# Designing a minibinder against ribosomal protein uL11

The site on large ribosomal subunit protein uL11 poses a problem of mixed chemistry. Proline rings and methionine side chains offer nonpolar surface, but they lie among amides and charged groups that are costly to strip of water. A binder has to cover the former while accommodating the latter.

Our binder is a 77-residue helical miniprotein. All structures and binding effects here are computed by a model, not measured. Each round makes replacements in the working design, the best sequence so far, which changes only when a variant outperforms it.

Target sequence: MAKKVEAYIKLQVAAGMANPSPPVGPALGQHGVNIMEFCKAFNARTESVEKGLPTPVVISVYSDRSFTFITKTPPAAVLLKKAAGVKSGSGRPNSDKVGTVTDSQIQEIAETKAADMTGADIEAMKRSIAGTARSMGLVVEG

Starting binder: SDERIEKAFEKVEEKSKGVPDFSYFLADIRRVVKEKGLEKTLAEVMSMVENMPKDWQELIKELAKELGAKEYLKVFQ

Modelled complex:
């Protein structure tokens, strides 16, 4: 019989850089979860990932205050910023473009994101990712 | 002694009033000290301190000082 899940905590944590400061510490501390233990485990789990890459994590908190967690692929906006070499999106996406992405970069992002999805349609995902890119002020080329 | 350690935590807790959410971490440190002892716990804390905000780093520095763990103060050079 599996332990009873009491709560789920959803965060984005920089790969290899988890530490007890916000947002990690307060989120875990409010549920009585061992903050330092999570940070060590997350950093070990993400050792092979590019350091600093924002990584979605879902933490299952059990009634005995133990936890498990899974990591997911980063959001499309994060992957697009990285591919285009930009730090943030445009405050004026229609007039102030901040960078470009290519169709092949969007294809690669779609394939990466497909690992998190059942029944993924790559062409539909590419259209969605391209839309996200444009909403951020990126020019889609290719 | 446990009394000296508790007084160090109480002093840092008082100094942390202007630093939001630090109390969660301090409570976690207290718990880990009871499980693994002071030396191992401080080593783990110090391994993560460079990625923390500066106000958090200053509070960790103060905790190390109050606990008499002067060897760890070199991390804050």
């Amino acid at each position: 019989m599996a332990k009873k899940v009491e709560a789920y905590i959803k965060l984005q944590v920089a790969a290899g850089m988890a530490n007890p400061s916000p947002p990690v510490g307060p989120a875990l501390g409010q549920h009585g979860v061992n903050i330092m233990e999570f940070c060590k485990a997350f950093n070990a789990r993400t050792e092979s990932v590019e350091k600093g890459l924002p990584t979605p994590v879902v933490i299952s908190v059990y009634s005995d205050r133990s936890f498990t967690f899974i990591t997911k692929t980063p959001p499309a906006a994060v992957l697009l910023k990285k591919a285009a070499g930009v730090k943030s999106g445009s405050g004026r996406p229609n007039s102030d473009k901040v960078g470009t992405v290519t169709d092949s970069q969007i294809q690669e992002i779609a394939e990466t994101k497909a690992a998190d999805m059942t029944g993924a349609d790559i062409e539909a995902m590419k259209r969605s990712i391209a839309g996200t890119a444009r909403s951020m002020g990126l020019v889609v080329e290719g | 002694s446990d009394e000296r350690i508790e007084k160090a935590f109480e002093k840092v807790e008082e100094k942390s009033k202007g630093v939001p959410d630090f109390s969660y971490f301090l409570a976690d440190i207290r718990r880990v000290v009871k499980e693994k002892g002071l030396e191992k716990t401080l080593a783990e804390v110090m391994s993560m301190v460079e990625n923390m905000p500066k106000d958090w780093q200053e509070l960790i520095k103060e905790l190390a000082k109050e606990l008499g763990a002067k060897e760890y103060l070199k991390v804050f050079q």

## Round 1: Asp21→Asn + Pro53→Tyr

Both binder residues sit in loops, Asp21 against target Pro26 and Pro53 against target Ser21. Compared with the working design, the variant is predicted to bind more weakly.

Asn21 keeps its contact, and Tyr53 adds packing and a hydrogen bond to the backbone at target Pro22. However, binder Arg31 loses its hydrogen bond to target Asn34. Removing proline may also loosen the loop, offsetting the new contacts.

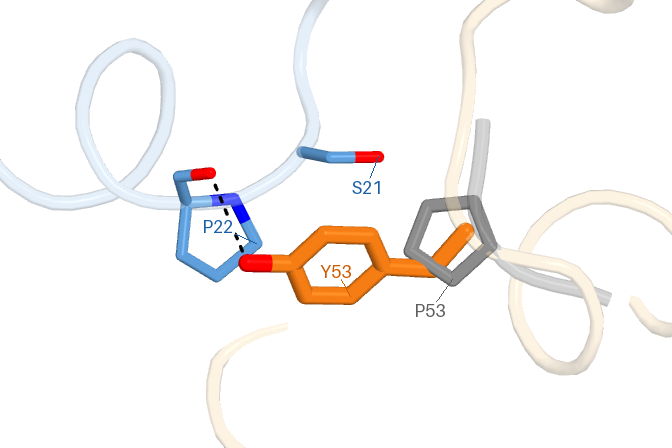
Pro53→Tyr beside target Ser21 and Pro22, with the old side chain gray, the new one orange and target residues blue. Throughout, dashed lines are the polar contacts of just the one model drawn; the description keeps to bonds found in a majority of the models.

## Round 2: Asp21→Asn + Asp28→Asn

Binder Asp21 touches target Pro26, while Asp28, in helix 2, hydrogen-bonds to the backbone of target Ile35 and Met36. Following these replacements, the modelled complex shows impaired binding.

Asn28 keeps the bond to Ile35 but not to Met36, and binder Arg31 leaves target Asn34. Backbone NH groups exposed at the start of a helix generally favor a carboxylate, which an amide may imitate poorly.

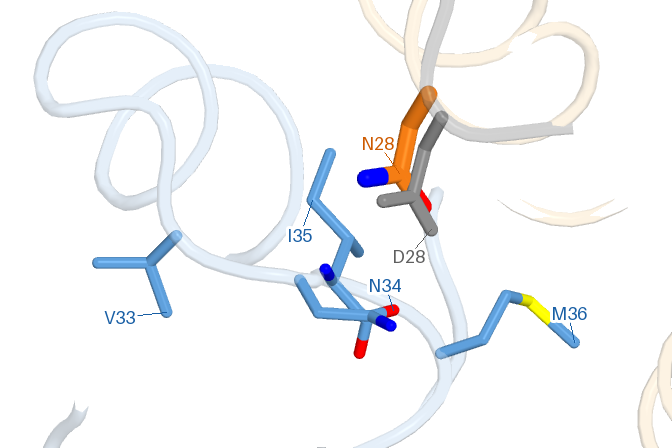
Asp28→Asn with target Val33, Asn34, Ile35 and Met36.

## Round 3: Tyr24→Met + Glu44→Arg

Binder Tyr24, in helix 2, covers target Pro26, Gly29 and Gln30. Glu44, in helix 3, forms a salt bridge with target Lys40. When you make both replacements, predicted affinity falls sharply.

Met24 reaches only target Gly25 and Pro26, Arg44 puts positive charge beside Lys40, and binder Asp28 loses its backbone bonds. Reduced coverage and charge repulsion probably compound each other.

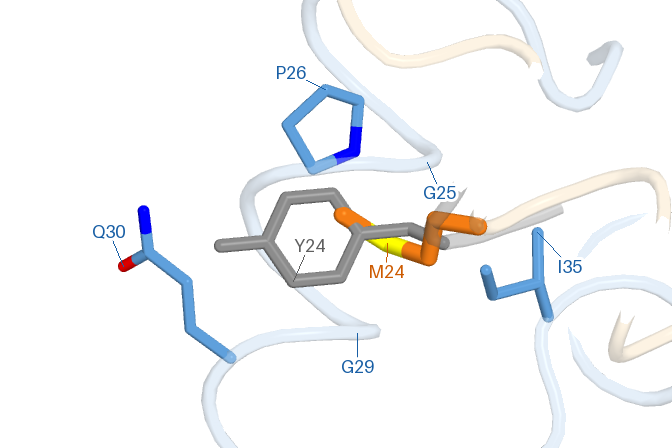
Tyr24→Met with target Gly25, Pro26, Gly29, Gln30 and Ile35.

## Round 4: Asp28→Ala + Met48→Leu

Binder Asp28 holds the backbone of target Ile35 and Met36. Met48, in helix 3, nestles among target Asn19, Pro20, Met36 and Cys39. Against the working design, this variant is expected to bind less tightly.

Ala28 only grazes Ile35, and its methyl group cannot hydrogen-bond. Leu48 keeps the nonpolar neighbors but loses Asn19. Either the missing carboxylate or leucine's shorter reach could be responsible.

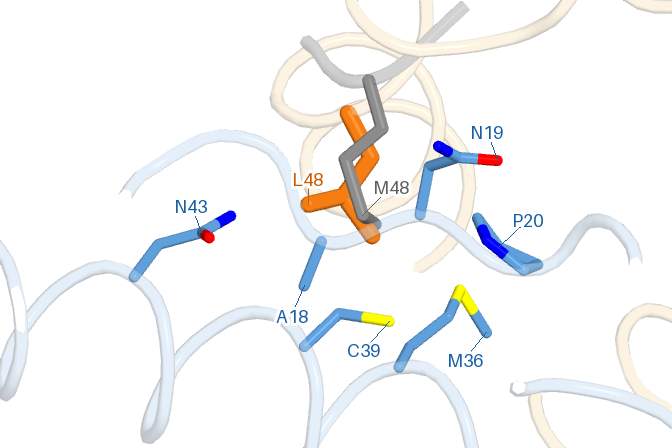
Met48→Leu with target Ala18, Asn19, Pro20, Met36, Cys39 and Asn43.

## Round 5: Asn51→Ser + Pro53→Lys

Binder Asn51, at the end of helix 3, touches target Met17 and makes a backbone hydrogen bond to target Asn19. Pro53 rests on target Ser21. After these replacements, computed binding is weaker.

Ser51 and Lys53 merely brush Asn19 and Ser21, respectively, and binder Arg31 leaves target Asn34. A small serine and a flexible lysine seem to cover this target loop poorly.

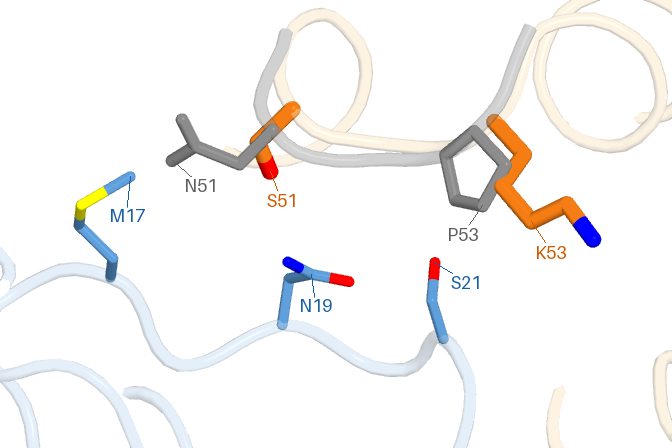
Asn51→Ser + Pro53→Lys with target Met17, Asn19 and Ser21.

## Round 6: Asp28→Pro + Met48→Leu

Binder Asp28 again starts out bonded to the target backbone, and Met48 lodged by target Pro20 and Cys39. Put these replacements into the binder and predicted affinity drops steeply.

The model finds no reliable arrangement for the complex. Round 4 also contained Leu48, so the additional damage points to proline, which lacks a backbone NH and probably distorts helix 2.

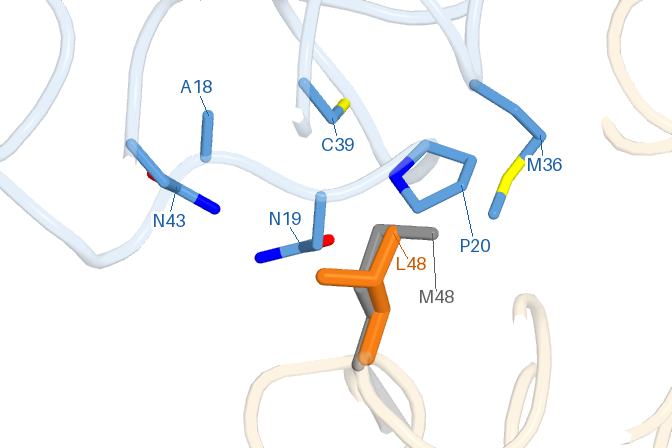
Met48→Leu near target Asn19, Pro20, Met36 and Cys39.

## Round 7: Phe25→Trp + Trp56→Tyr

Binder Phe25, in helix 2, contacts target Pro20 and Met36. Trp56, in helix 4, lies along target Pro20, Ser21 and Pro22. The variant and the working design are predicted to bind about equally, so the working design stays.

Trp25 keeps the same partners, while Tyr56 gives up Pro20. Aromatic faces stack well against proline, which may explain the tolerance, although opposing effects could also cancel.

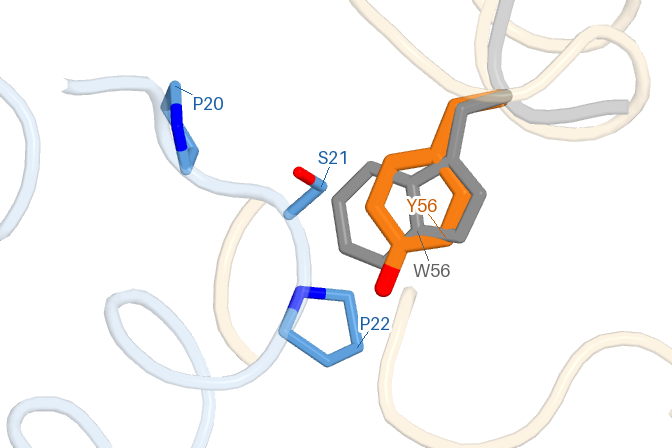
Trp56→Tyr with target Pro20, Ser21 and Pro22.

## Round 8: Tyr24→Leu + Glu44→Gln

Binder Tyr24 spans target Pro26, Gly29 and Gln30, and Glu44 pairs with target Lys40. With these replacements, the complex shows reduced binding in the model.

Leu24 retains only Pro26. Gln44 trades the salt bridge for a hydrogen bond to the backbone of target Met36. Glycine leaves a flat patch on a helix, and a ring probably covers it better than a branched chain does.

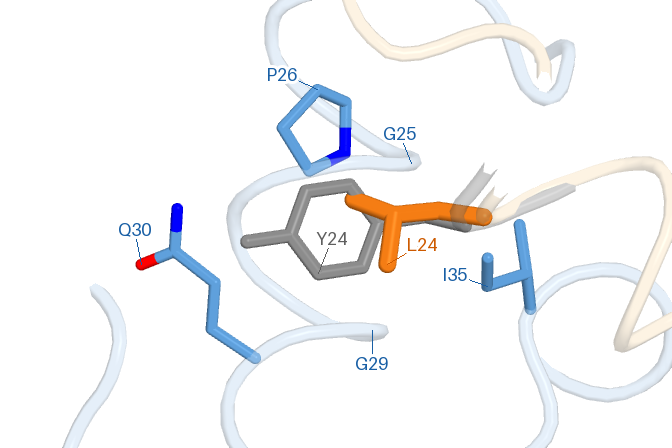
Tyr24→Leu with target Gly25, Pro26, Gly29, Gln30 and Ile35.

## Round 9: Phe25→Tyr + Glu44→Ile

Binder Phe25 sits against target Pro20 and Met36, and Glu44 offsets the charge of target Lys40. When both are replaced, expected affinity falls.

Tyr25 preserves its contacts, while Ile44 touches Met36 instead of Lys40. The lost salt bridge is a likely cause, consistent with rounds 3 and 8, though position 44 never changes alone.

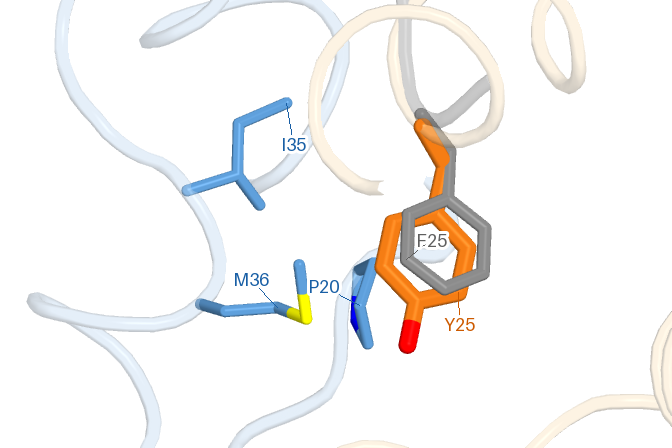
Phe25→Tyr with target Pro20, Ile35 and Met36.

## Round 10: Glu35→Arg + Asn51→Tyr

Binder Glu35, in helix 2, has no lasting contact with the target. Asn51 meets target Met17 and Asn19. Relative to the working design, the variant is predicted to bind more tightly, and both replacements are carried forward.

Tyr51 keeps the Met17 contact and the backbone bond to Asn19, and adds a hydrogen bond to target Lys51. Arg35 still has no steady partner. Tyrosine's reach is the visible explanation, but an indirect effect of the charge reversal remains possible.

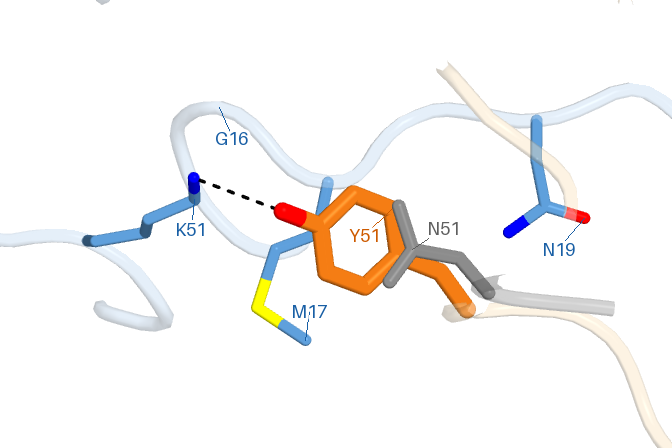
Asn51→Tyr with target Gly16, Met17, Asn19 and Lys51.

## Round 11: Tyr51→Phe + Met52→Glu

Binder Tyr51 contacts target Met17, Asn19 and Lys51, while Met52, in the following loop, leans on target Asn19 and Pro20. Following these replacements, predicted binding is severely impaired.

No trustworthy bound structure emerges. Phenylalanine removes only a hydroxyl, whereas glutamate brings charge to a nonpolar contact. The cost of desolvating Glu52 is therefore the stronger suspect.

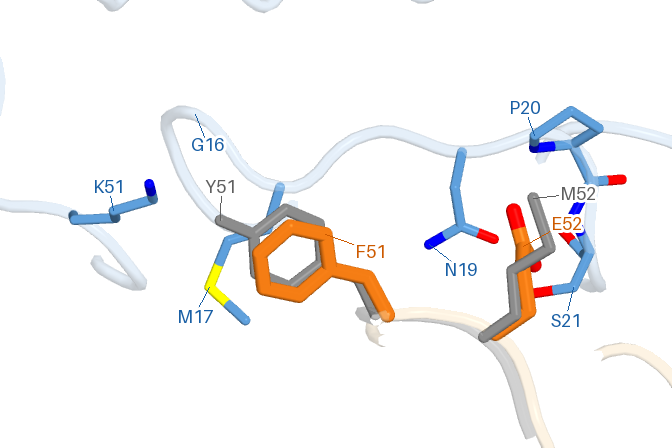
Tyr51→Phe + Met52→Glu laid onto the earlier design's pose, near target Met17, Asn19, Pro20 and Lys51.

## Round 12: Tyr24→Asp + Trp56→Leu

Binder Tyr24 covers target Pro26, Gly29 and Gln30, and Trp56 covers target Pro20 through Pro22. When you introduce these replacements, modelled affinity falls a long way.

The binder shifts position. Asp24 has no steady partner, and Leu56 only skims target Ile70. The rings probably help to seat the binder on the proline-rich surface.

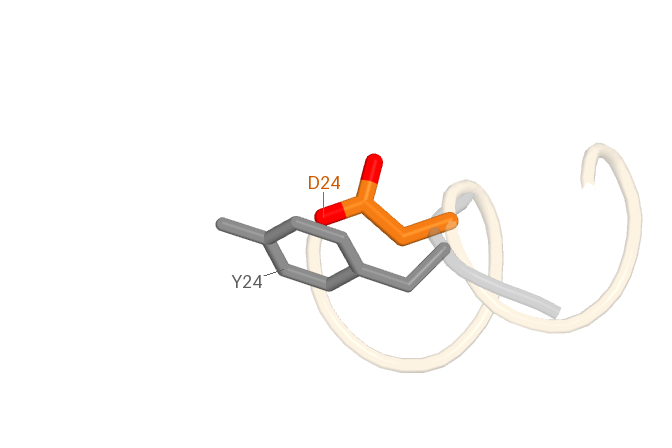
Tyr24→Asp with the old binder laid onto the new pose, where no target residue is close enough to draw.

## Round 13: Phe25→Leu + Tyr51→Phe

Binder Phe25 now touches just target Pro20, and Tyr51 hydrogen-bonds to target Lys51. Variant and working design come out about level in predicted binding, so neither replacement is kept.

Leu25 reaches target Pro20 and Met36. Phe51 loses the Lys51 bond but keeps target Met17 and Asn19. The ring may thus matter more than the hydroxyl, which strengthens the case against Glu52 in round 11.

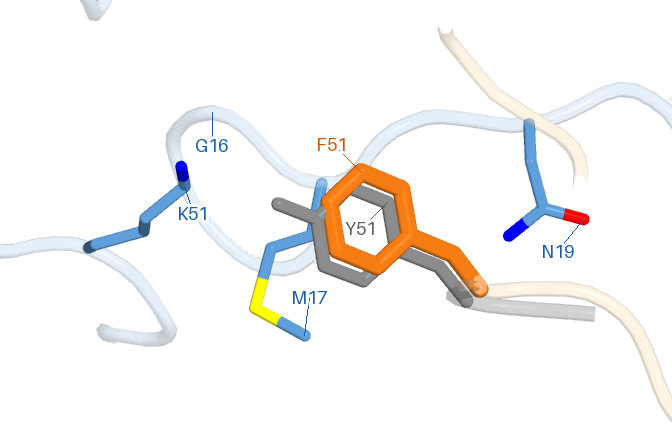
Tyr51→Phe with target Gly16, Met17, Asn19 and Lys51.

## Round 14: Val32→Asn + Trp56→Tyr

Binder Val32, in helix 2, touches target Met36, and Trp56 lies over target Pro20, Ser21 and Pro22. After these replacements, the complex shows improved computed binding, and the variant becomes the working design.

Asn32 keeps Met36 and adds a hydrogen bond to target Asn34. Tyr56 retains Ser21 and Pro22, while binder Phe25 and Met48 regain target Met36 and Pro20, respectively. Because Tyr56 brought no evident gain in round 7, the amide pairing is a plausible cause, though it is not isolated.

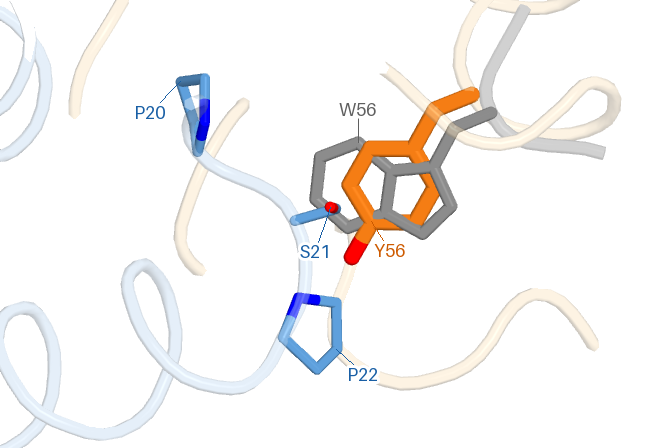
Trp56→Tyr beside target Pro20, Ser21 and Pro22.

## Round 15: Asp21→Gly + Ile29→Met

Binder Asp21 rests against target Pro22 and Pro26, while Ile29, in helix 2, only grazes target Met36. With both replacements in place, predicted affinity roughly holds, and the working design stays.

Gly21 keeps faint contact with Pro26, and Met29 remains marginal. Both positions appear peripheral, suggesting that Asn21 was the lesser problem in rounds 1 and 2.

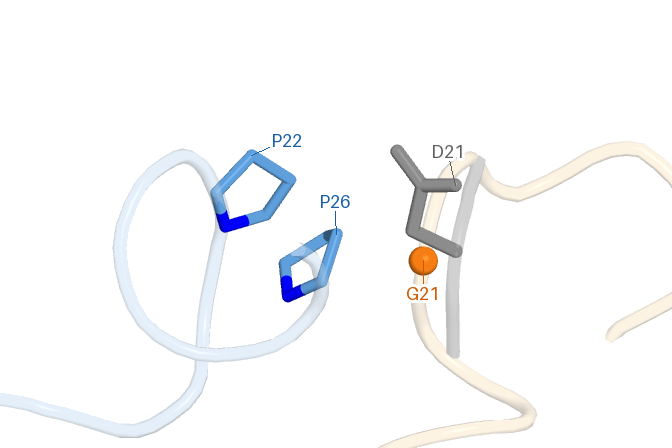
Asp21→Gly with target Pro22 and Pro26.

## Round 16: Thr41→Ile + Met48→Gln

In helix 3, binder Thr41 touches target Met36, and Met48 lies among target Asn19, Pro20, Met36 and Cys39. Set against the working design, the variant is predicted to bind far more weakly.

Ile41 keeps its contact, but Gln48 retains only Asn19. Glutamine has roughly methionine's length, so the likely problem is its polar tip in a largely nonpolar pocket.

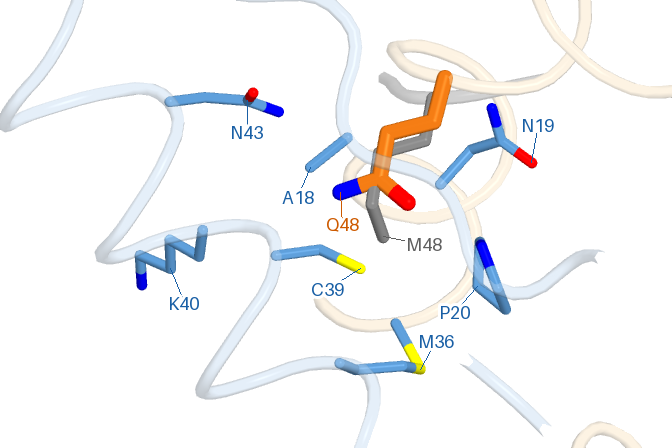
Met48→Gln with target Asn19, Pro20, Met36, Cys39 and their neighbors.

## Round 17: Asp28→Asn + Asn32→Leu

Binder Asp28 bonds to the backbone of target Ile35 and Met36, and Asn32 to target Asn34. Following these replacements, modelled binding weakens.

Asn28 bonds to Asn34 and the Met36 backbone but loses the backbone bond to Ile35. Leu32 touches Met36 and cannot hydrogen-bond through its side chain. This corner seems to need precisely placed polar groups.

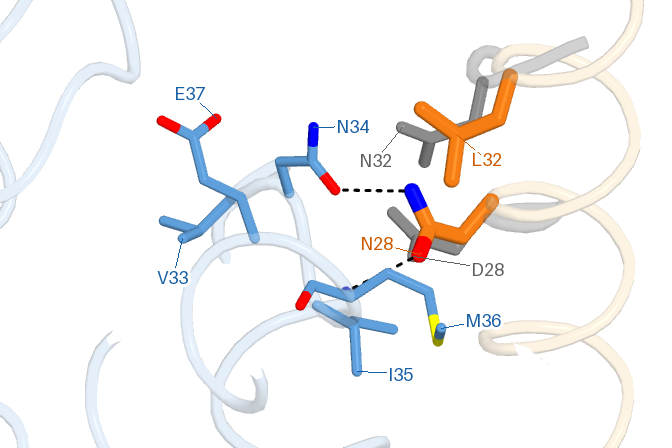
Asp28→Asn + Asn32→Leu with target Val33 through Glu37.

## What this target wants from a binder

The best design comes from round 14 and carries Val32→Asn + Glu35→Arg + Asn51→Tyr + Trp56→Tyr. It is predicted to bind better than the starting binder, with a confidently modelled interface.

Final binder: SDERIEKAFEKVEEKSKGVPDFSYFLADIRRNVKRKGLEKTLAEVMSMVEYMPKDYQELIKELAKELGAKEYLKVFQ

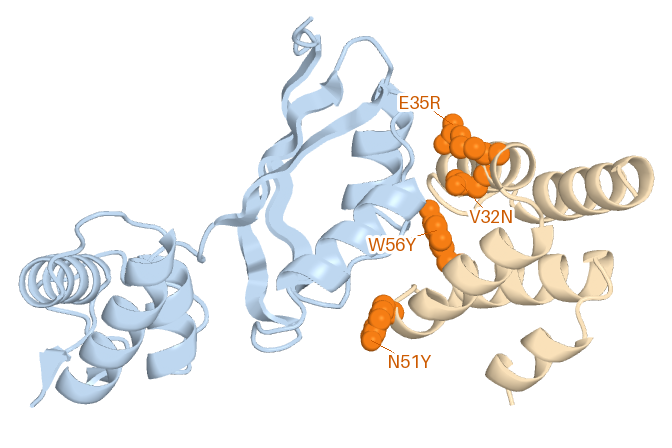
The final complex, with the target pale blue, the binder pale orange and side chains that differ from the start as orange spheres.

Because replacements come in pairs, individual preferences remain inferences. The predictions favor aromatic rings at binder position 24, over target Pro26 and Gly29, at 56, over target Ser21 and Pro22, and at 51, beside target Met17. Between them, they favor methionine at binder 48 and 52 around target Pro20, with proline at 53. Binder position 25 appears to accept several large hydrophobic side chains, while 21 and 29 seem permissive.

Among polar contacts, the predictions favor binder Asp28 against the backbone of target Ile35 and Met36, Asn32 beside target Asn34, and Glu44 opposite target Lys40. They argue against proline within helix 2, polar or charged groups at binder 48 and 52, giving up the ring at 24, and losing the negative charge at 28 or 44.